# Shaping a nanobody against urease subunit gamma

The target is urease subunit gamma from Yersinia rohdei.

Target sequence: MQLTPREVEKLMIYTLSDVAFKRKARGLKLNYPEAVSIITVTALEGARDGKSLEDVMKEASKVLTKDDVMEGVADLIPNVQVEAIFTDGSRLVTVHDPIK

Starting nanobody, numbered sequentially along the chain: DVQLVESGGGLVQPGGSLRLSCAASGRTFSSYILGWFRQAPGKEREFIGAISASSIIRYYALSEYGRFTISRDNSKNTLYLQMNSLRPEDTAVYYCAAGLDIGLAVEGQAQYWGQGTLVTVSS

Predicted complex (target, then binder):
Amino acid sequence: MQLTPREVEKLMIYTLSDVAFKRKARGLKLNYPEAVSIITVTALEGARDGKSLEDVMKEASKVLTKDDVMEGVADLIPNVQVEAIFTDGSRLVTVHDPIK
Amino acid sequence: DVQLVESGGGLVQPGGSLRLSCAASGRTFSSYILGWFRQAPGKEREFIGAISASSIIRYYALSEYGRFTISRDNSKNTLYLQMNSLRPEDTAVYYCAAGLDIGLAVEGQAQYWGQGTLVTVSS
Repeated sequence: MQLTPREVEKLMIYTLSDVAFKRKARGLKLNYPEAVSIITVTALEGARDGKSLEDVMKEASKVLTKDDVMEGVADLIPNVQVEAIFTDGSRLVTVHDPIK
Repeated sequence: DVQLVESGGGLVQPGGSLRLSCAASGRTFSSYILGWFRQAPGKEREFIGAISASSIIRYYALSEYGRFTISRDNSKNTLYLQMNSLRPEDTAVYYCAAGLDIGLAVEGQAQYWGQGTLVTVSS
């Protein structure tokens, strides 16, 4: 099996998000890369599920709260964009203030 | 082993647009997280944003979304910063950086830096 560089990057993001979800379920506070991976996968999976861009943006902005992350993580990046494939093509999902 | 050279800086009027380029030479450009920083006169260097190796994720520190867009073309080993609706406050030396961490805004400095390109926004 031969993967493109983009497919390899996606696998790394999904693997990190699996670890991050397990840590969250155990009550551990997430660091920044873990939080970003969960937000990213939420956007990728929403697009794969056939949801609208607007719905995916809304869901990705709600998947984590400040209580889920280590102190300071919520303030690190005020804007994250995820390139996801929707039913009508590739689009950027912009998640403003992703951890509230 | 990575050398970064910025270009495209210059004088531009308020409200104008400018596209900065960062040409990379050396190995493994396509595997790095790349980013842009700027330093205005008398201020500390500030993070603008970063882009993952295959452009799946883009990160921006600036709250004025839509004015600045980061992109990369791995076939040309080039990082870009598109700046629109420029303001005098955007006057700074702009730096590209490589080897960033996913949590760059907190964690520390890049492995490689360019020399910078000056952008002046003035009437």

Every structure and binding outcome here comes from computation rather than measurement.

## CDR2 and the helix around target Glu9

The first mutant makes the CDR2 changes S54I, S55D and I56L. Binder Ser54 hydrogen-bonds to target Arg6 and Glu9, Ser55 only grazes the surface, and Ile56 rests against target Arg6, Glu9, Lys10 and Ile13. Computed binding goes down sharply. No reliable complex emerges, so the loss cannot be traced to one change.

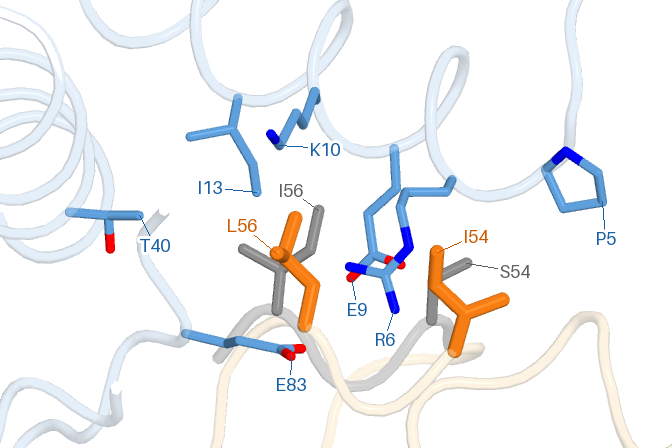
S54I and I56L near target Arg6, Glu9 and Ile13, with old side chains gray, new ones orange and target residues blue. In every panel, a dashed line is a polar contact in that particular model; some don't hold up in repeat predictions, and the text doesn't count them.

Next come I56H, R58L and I102V. Binder Ile56 and Arg58 pair their backbones with target Glu83 and Gln81 respectively, while Ile102 in CDR3 touches target Pro33. Predicted binding is far weaker, with no dependable pose. Polar histidine may be a poor substitute for isoleucine against the helix.

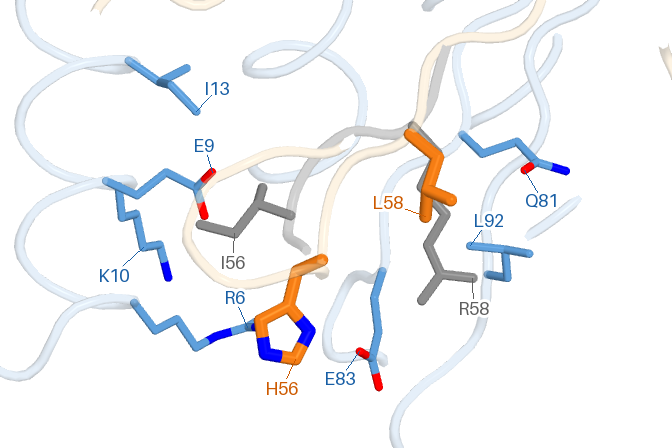
I56H and R58L beside target Ile13, Gln81, Glu83 and Leu92.

S52F and S54D replace binder serines that both hydrogen-bond to target Glu9. The mutant ranks far worse, and its placement is uncertain. A plausible reason is that the glutamate loses its hydroxyl partners and gains a neighbor of like charge.

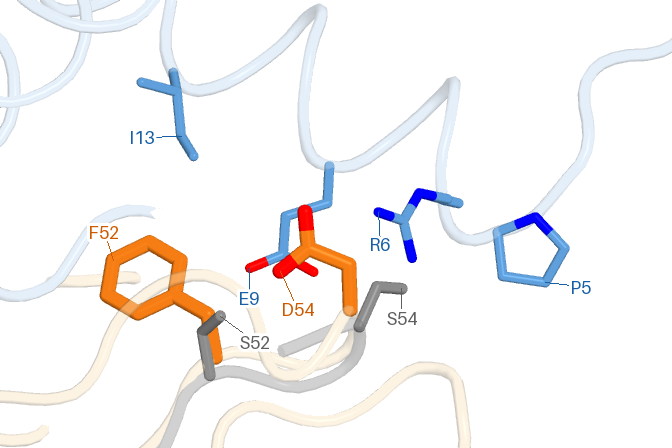
S52F and S54D near target Arg6 and Glu9.

In A53R, R58K and V106R, the old Arg58 leans on target Leu92, while Ala53 and Val106 skim target Glu9 and Leu76 respectively. These changes are expected to hurt. Binder Arg53 gains a backbone bond to target Glu9 and Lys58 keeps the strand pairing, but the Leu92 contact and the side-chain bond from binder Ser54 disappear, which may explain the decline.

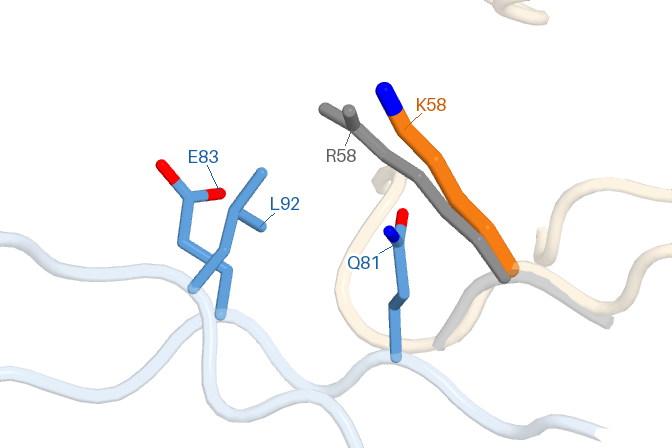
R58K beside target Gln81, Glu83 and Leu92.

S54R, Y59G and V106I alter the binder's Ser54, bonded to target Glu9, along with Tyr59 and Val106, which brush target Tyr32 and Leu76 respectively. By the model, this mutant is much less likely to bind. It has no trustworthy pose to show why, though glycine could loosen the binder's strand.

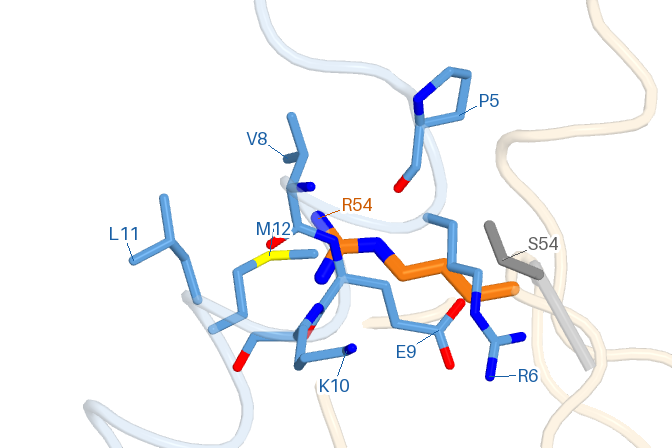
S54R, laid onto the earlier design's pose, near target Pro5, Arg6 and Glu9.

A53K, I56H and V106F change the binder's lightly engaged Ala53 and Val106, plus Ile56 against the target helix. Computed binding falls steeply, leaving the starting nanobody as the best design so far. Again a mutant with His56 finds no convincing placement, which casts suspicion on histidine without isolating it.

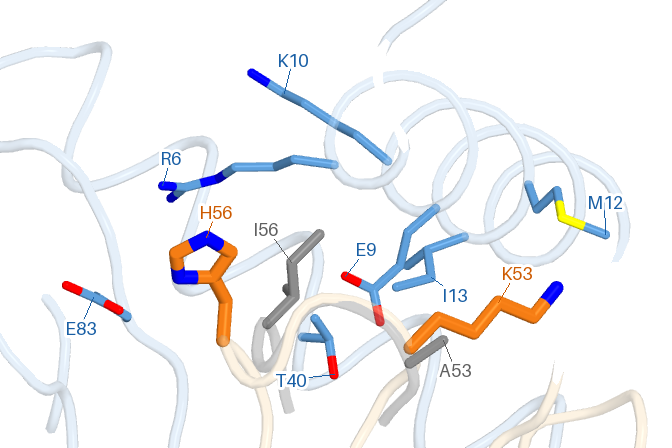
A53K and I56H near target Glu9, Lys10, Met12 and Ile13.

## CDR2, CDR3 and the surface around target Val36

R58T, G103F and A105R follow. Binder Arg58 lies against target Leu92, while the small Gly103 and Ala105 hardly reach target Tyr32 and Leu76. Predicted binding is stronger, and all three changes carry forward. Binder Phe103 now covers target Leu16, Pro33 and Val36, Arg105 meets target Tyr32, and Thr58 retains the backbone pairing. Burying a nonpolar patch under an aromatic ring probably contributes.

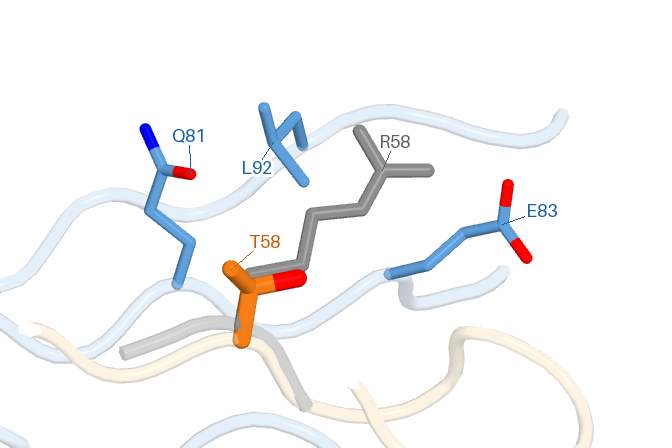
R58T alongside target Gln81, Glu83 and Leu92.

S52Y, A53H and R105M replace the binder's Ser52, bonded to target Glu9, its neighbor Ala53, and Arg105 on target Tyr32. The result ranks far below the best design so far and cannot be placed with confidence. As with phenylalanine earlier, a ring at position 52 may be too bulky.

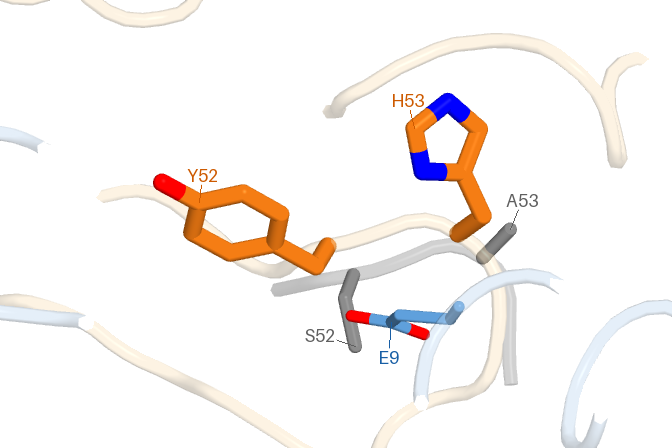
S52Y and A53H next to target Glu9.

The next mutant combines I56K, I57T and F103W. Binder Ile56 lies along target Arg6, Glu9 and Lys10, Ile57 touches target Thr40, and Phe103 covers the nonpolar patch. Computed binding drops a long way, and no reliable pose remains. Lysine may be unwelcome beside the target's positive charges, while threonine offers less nonpolar surface than isoleucine.

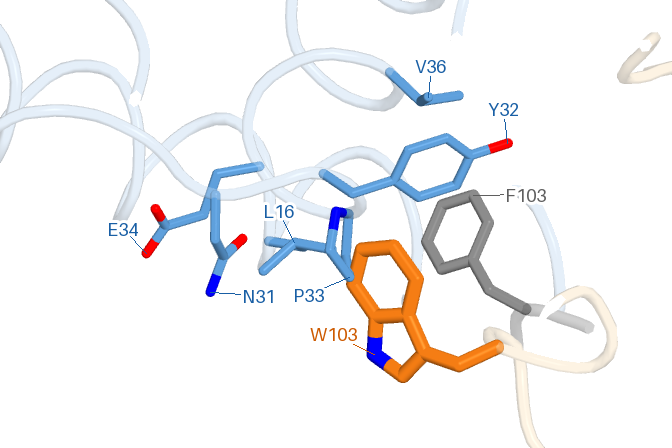
F103W, laid onto the earlier design's pose, near target Leu16, Tyr32, Pro33 and Val36.

S55F, T58M and Y59W enlarge CDR2 side chains. Binder Ser55 makes little contact, Thr58 pairs with target Gln81, and Tyr59 now sits against target Tyr32 and Val80. The combination is expected to hurt badly. Met58 adds packing against target Gln81, but Trp59 only skims the surface, suggesting that the larger ring fits poorly where tyrosine sat.

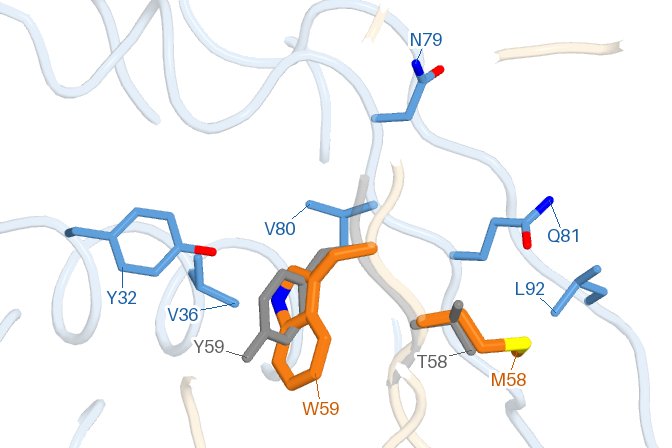
T58M and Y59W near target Tyr32, Val80 and Gln81.

With S54M, I57L and V106L, the binder gives up Ser54, bonded to target Glu9, Ile57 on target Thr40, and Val106, which has no lasting contact. Computed binding goes up, and the changes are kept. Met54 lies across target Pro5, Arg6 and Glu9 with its backbone bonds intact, Leu57 shifts to target Val36, and Leu106 stays unengaged. Broader packing may compensate for the lost hydroxyl, and position 54 evidently has room for a longer side chain.

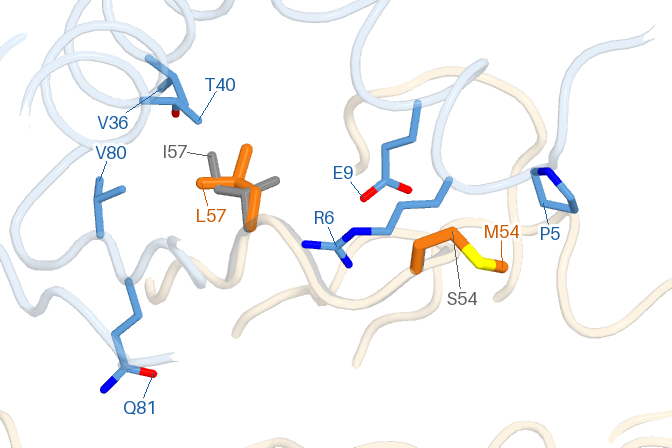
S54M and I57L near target Pro5, Arg6, Glu9, Val36 and Thr40.

S55G, I56L and F103R act on the binder's peripheral Ser55, Ile56 along the target's Glu9 helix, and Phe103 on the nonpolar patch. Predicted binding is much weaker. Leu56 still meets the helix, but Arg103 scarcely reaches target Pro33, and binder Arg105 loses contact with target Leu76. A charged side chain probably suits this greasy surface poorly.

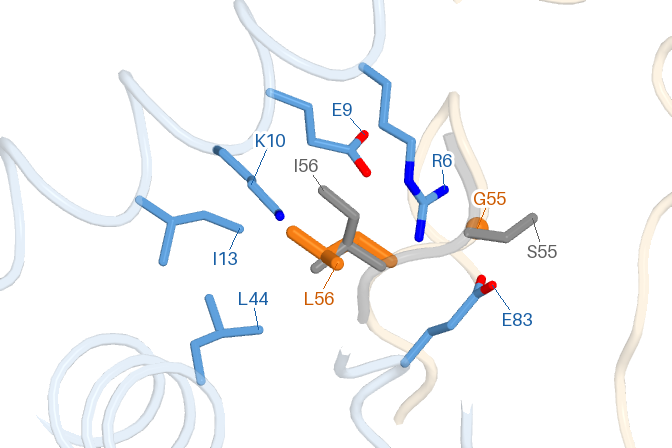
S55G and I56L beside target Glu9, Lys10, Ile13 and Glu83.

## The loops facing target Met12, Tyr32 and Gln81

I102L and Q109E both fall in CDR3, where Ile102 now touches target Met12 and Gln109 has no regular partner. This mutant ranks better and becomes the best design so far. Leu102 reaches target Ile13 as well as Met12, while Glu109 makes no persistent contact. Leucine's different branching may fit the helix better, although the added charge could also matter.

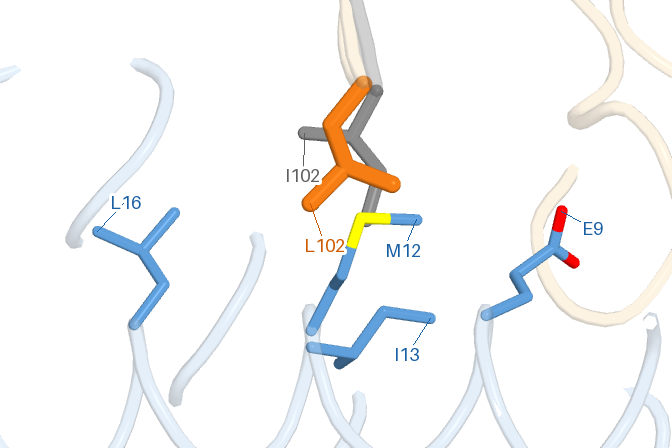
I102L near target Met12, Ile13 and Leu16.

L57V, T58V and L102Y replace the binder's Leu57 on target Val36, Thr58 beside target Gln81, and Leu102 on target Met12 and Ile13. The model finds binding far less likely. Val57 moves to target Thr40 and Val58 keeps the pairing, but Tyr102 merely grazes target Leu16, and binder Tyr59 leaves target Val80. Lost nonpolar packing is a likely cause.

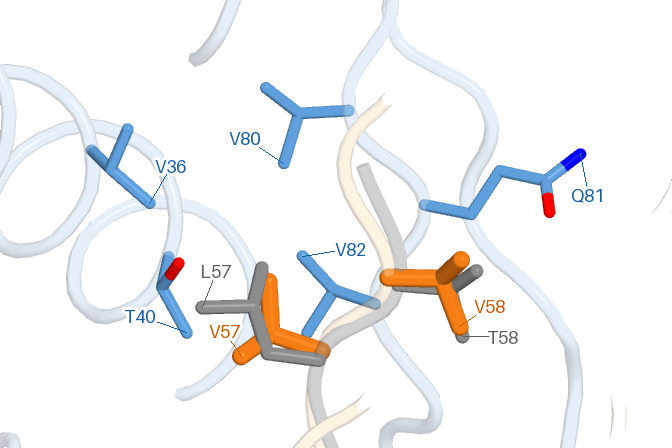
L57V and T58V near target Val36, Thr40, Val80 and Gln81.

Y59F and F103W exchange one aromatic for another at binder Tyr59, against target Tyr32 and Val80, and at Phe103, over target Leu16, Pro33 and Val36. Computed binding goes down markedly. Trp103 covers the same patch, but Phe59 makes only glancing contact and binder Leu102 loses target Ile13. The tyrosine hydroxyl may matter, or tryptophan may crowd its neighbor.

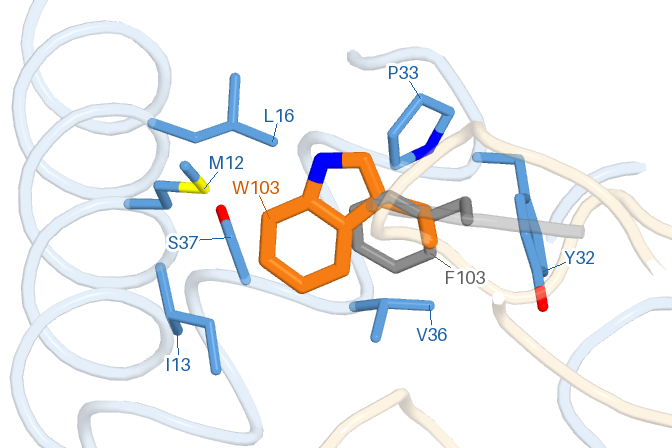
F103W among target Ile13, Leu16, Pro33 and Val36.

I33A, T58R and G99N touch each of the binder's CDRs. Ile33 and Gly99 have no stable target contact, and Thr58 pairs with target Gln81. Predicted binding is stronger, so these changes stay. Arg58 keeps the pairing, and neither Ala33 nor Asn99 engages the target. Elsewhere, binder Leu57 gains target Thr40 and binder Leu62 gains target Pro78, while binder Tyr59 loses its packing. Direct contacts do not explain the gain; the loops may have settled differently.

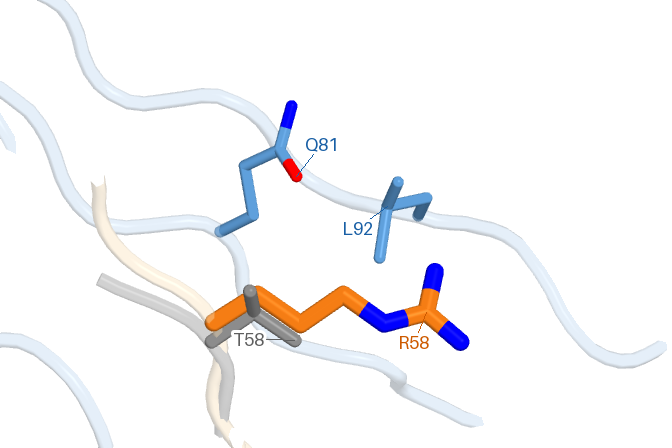
T58R beside target Gln81 and Leu92.

I56L, L57R and F103P replace the binder's Ile56 on the target's Glu9 helix, Leu57 on target Val36 and Thr40, and Phe103 on the patch around target Pro33. The mutant ranks far worse, with no credible pose. Burying a charge and removing the aromatic ring could each be costly, and proline also restricts the loop's backbone.

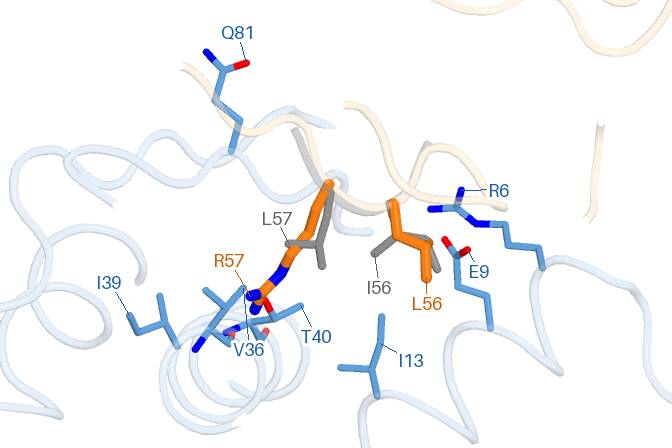
I56L and L57R, laid onto the earlier design's pose, near target Ile13, Val36 and Thr40.

In M54H, F103Y and R105S, the old Met54 lies on target Pro5, Arg6 and Glu9, Phe103 covers the patch, and Arg105 both touches and hydrogen-bonds to target Tyr32 and Leu76. The changes are expected to hurt greatly. His54 and Tyr103 preserve most contacts, but Ser105 makes none that last, and binder Glu109 loses a hydrogen bond to target Tyr32. Serine is probably too short to stand in for arginine.

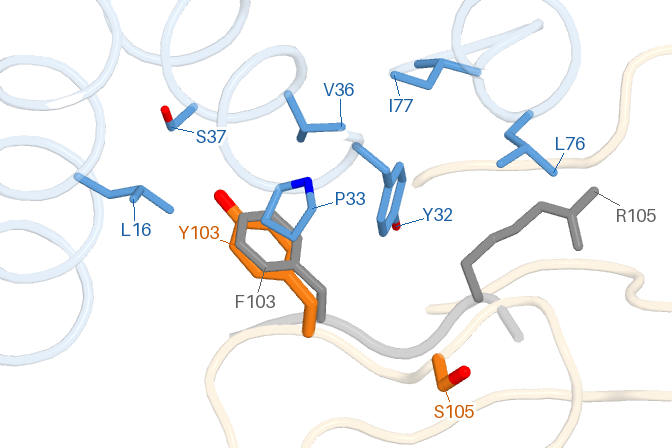
F103Y and R105S near target Leu16, Tyr32, Pro33 and Leu76.

L102I, F103Y and R105V change the CDR3 residues that rest on target Met12 and Ile13, the Pro33 patch, and Tyr32 and Leu76, respectively. Predicted binding is far weaker. Ile102 and Val105 disengage, and Tyr103 moves to target Met12. The loop seems to lose its seating, although no single change can be blamed.

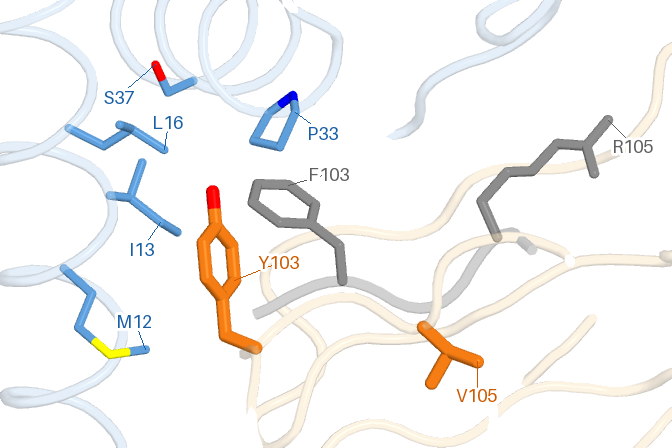
F103Y and R105V, with the old binder laid onto the new pose, near target Met12, Leu16 and Pro33.

## The whole interface

The best design overall carries I33A, S54M, I57L, G99N, I102L, G103F, A105R, V106L and Q109E, with position 58 back to arginine. Its predicted binding is far stronger than that of the starting nanobody, and its interface is modelled with confidence.

Final sequence: DVQLVESGGGLVQPGGSLRLSCAASGRTFSSYALGWFRQAPGKEREFIGAISAMSILRYYALSEYGRFTISRDNSKNTLYLQMNSLRPEDTAVYYCAANLDLFLRLEGEAQYWGQGTLVTVSS

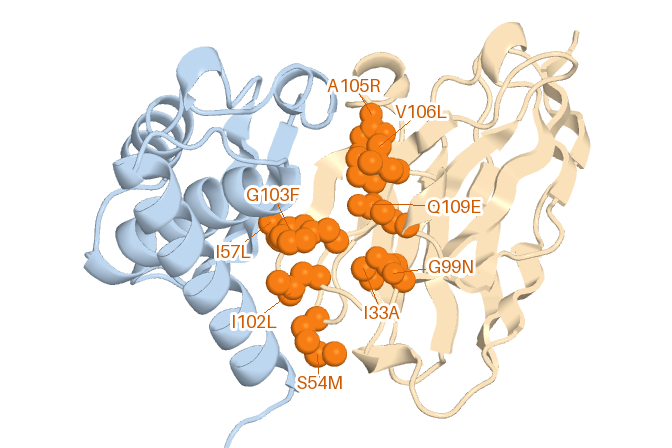
The final complex, with the target pale blue, the binder pale orange and side chains that differ from the start as orange spheres.

Because changes always come in groups, preferences at single positions are inferences. Against the target's Glu9 helix, the predictions favor a small hydrogen-bonding Ser52, a flexible nonpolar Met54 and isoleucine at 56. Binder Leu57 supplies nonpolar contact with target Val36 and Thr40. Binder positions 56, 58 and 60 hold the target's Asn79 to Glu83 strand through their backbones, which may be why either arginine or threonine serves at 58. Framework Leu62 and Tyr65 extend the contact around target Pro78 and Asn79.

In CDR3, the predictions favor Leu102 on target Met12 and Ile13, Phe103 on target Leu16, Tyr32, Pro33 and Val36, and a long, hydrogen-bonding Arg105 across target Tyr32 and Leu76, supported by binder Leu106 and Glu109. They argue against rings at binder position 52, charge at 56, 57 or 103, and short side chains at 105. Even conservative replacements of the binder's Ile56, Tyr59 or Phe103 appear only in mutants with much weaker predicted binding.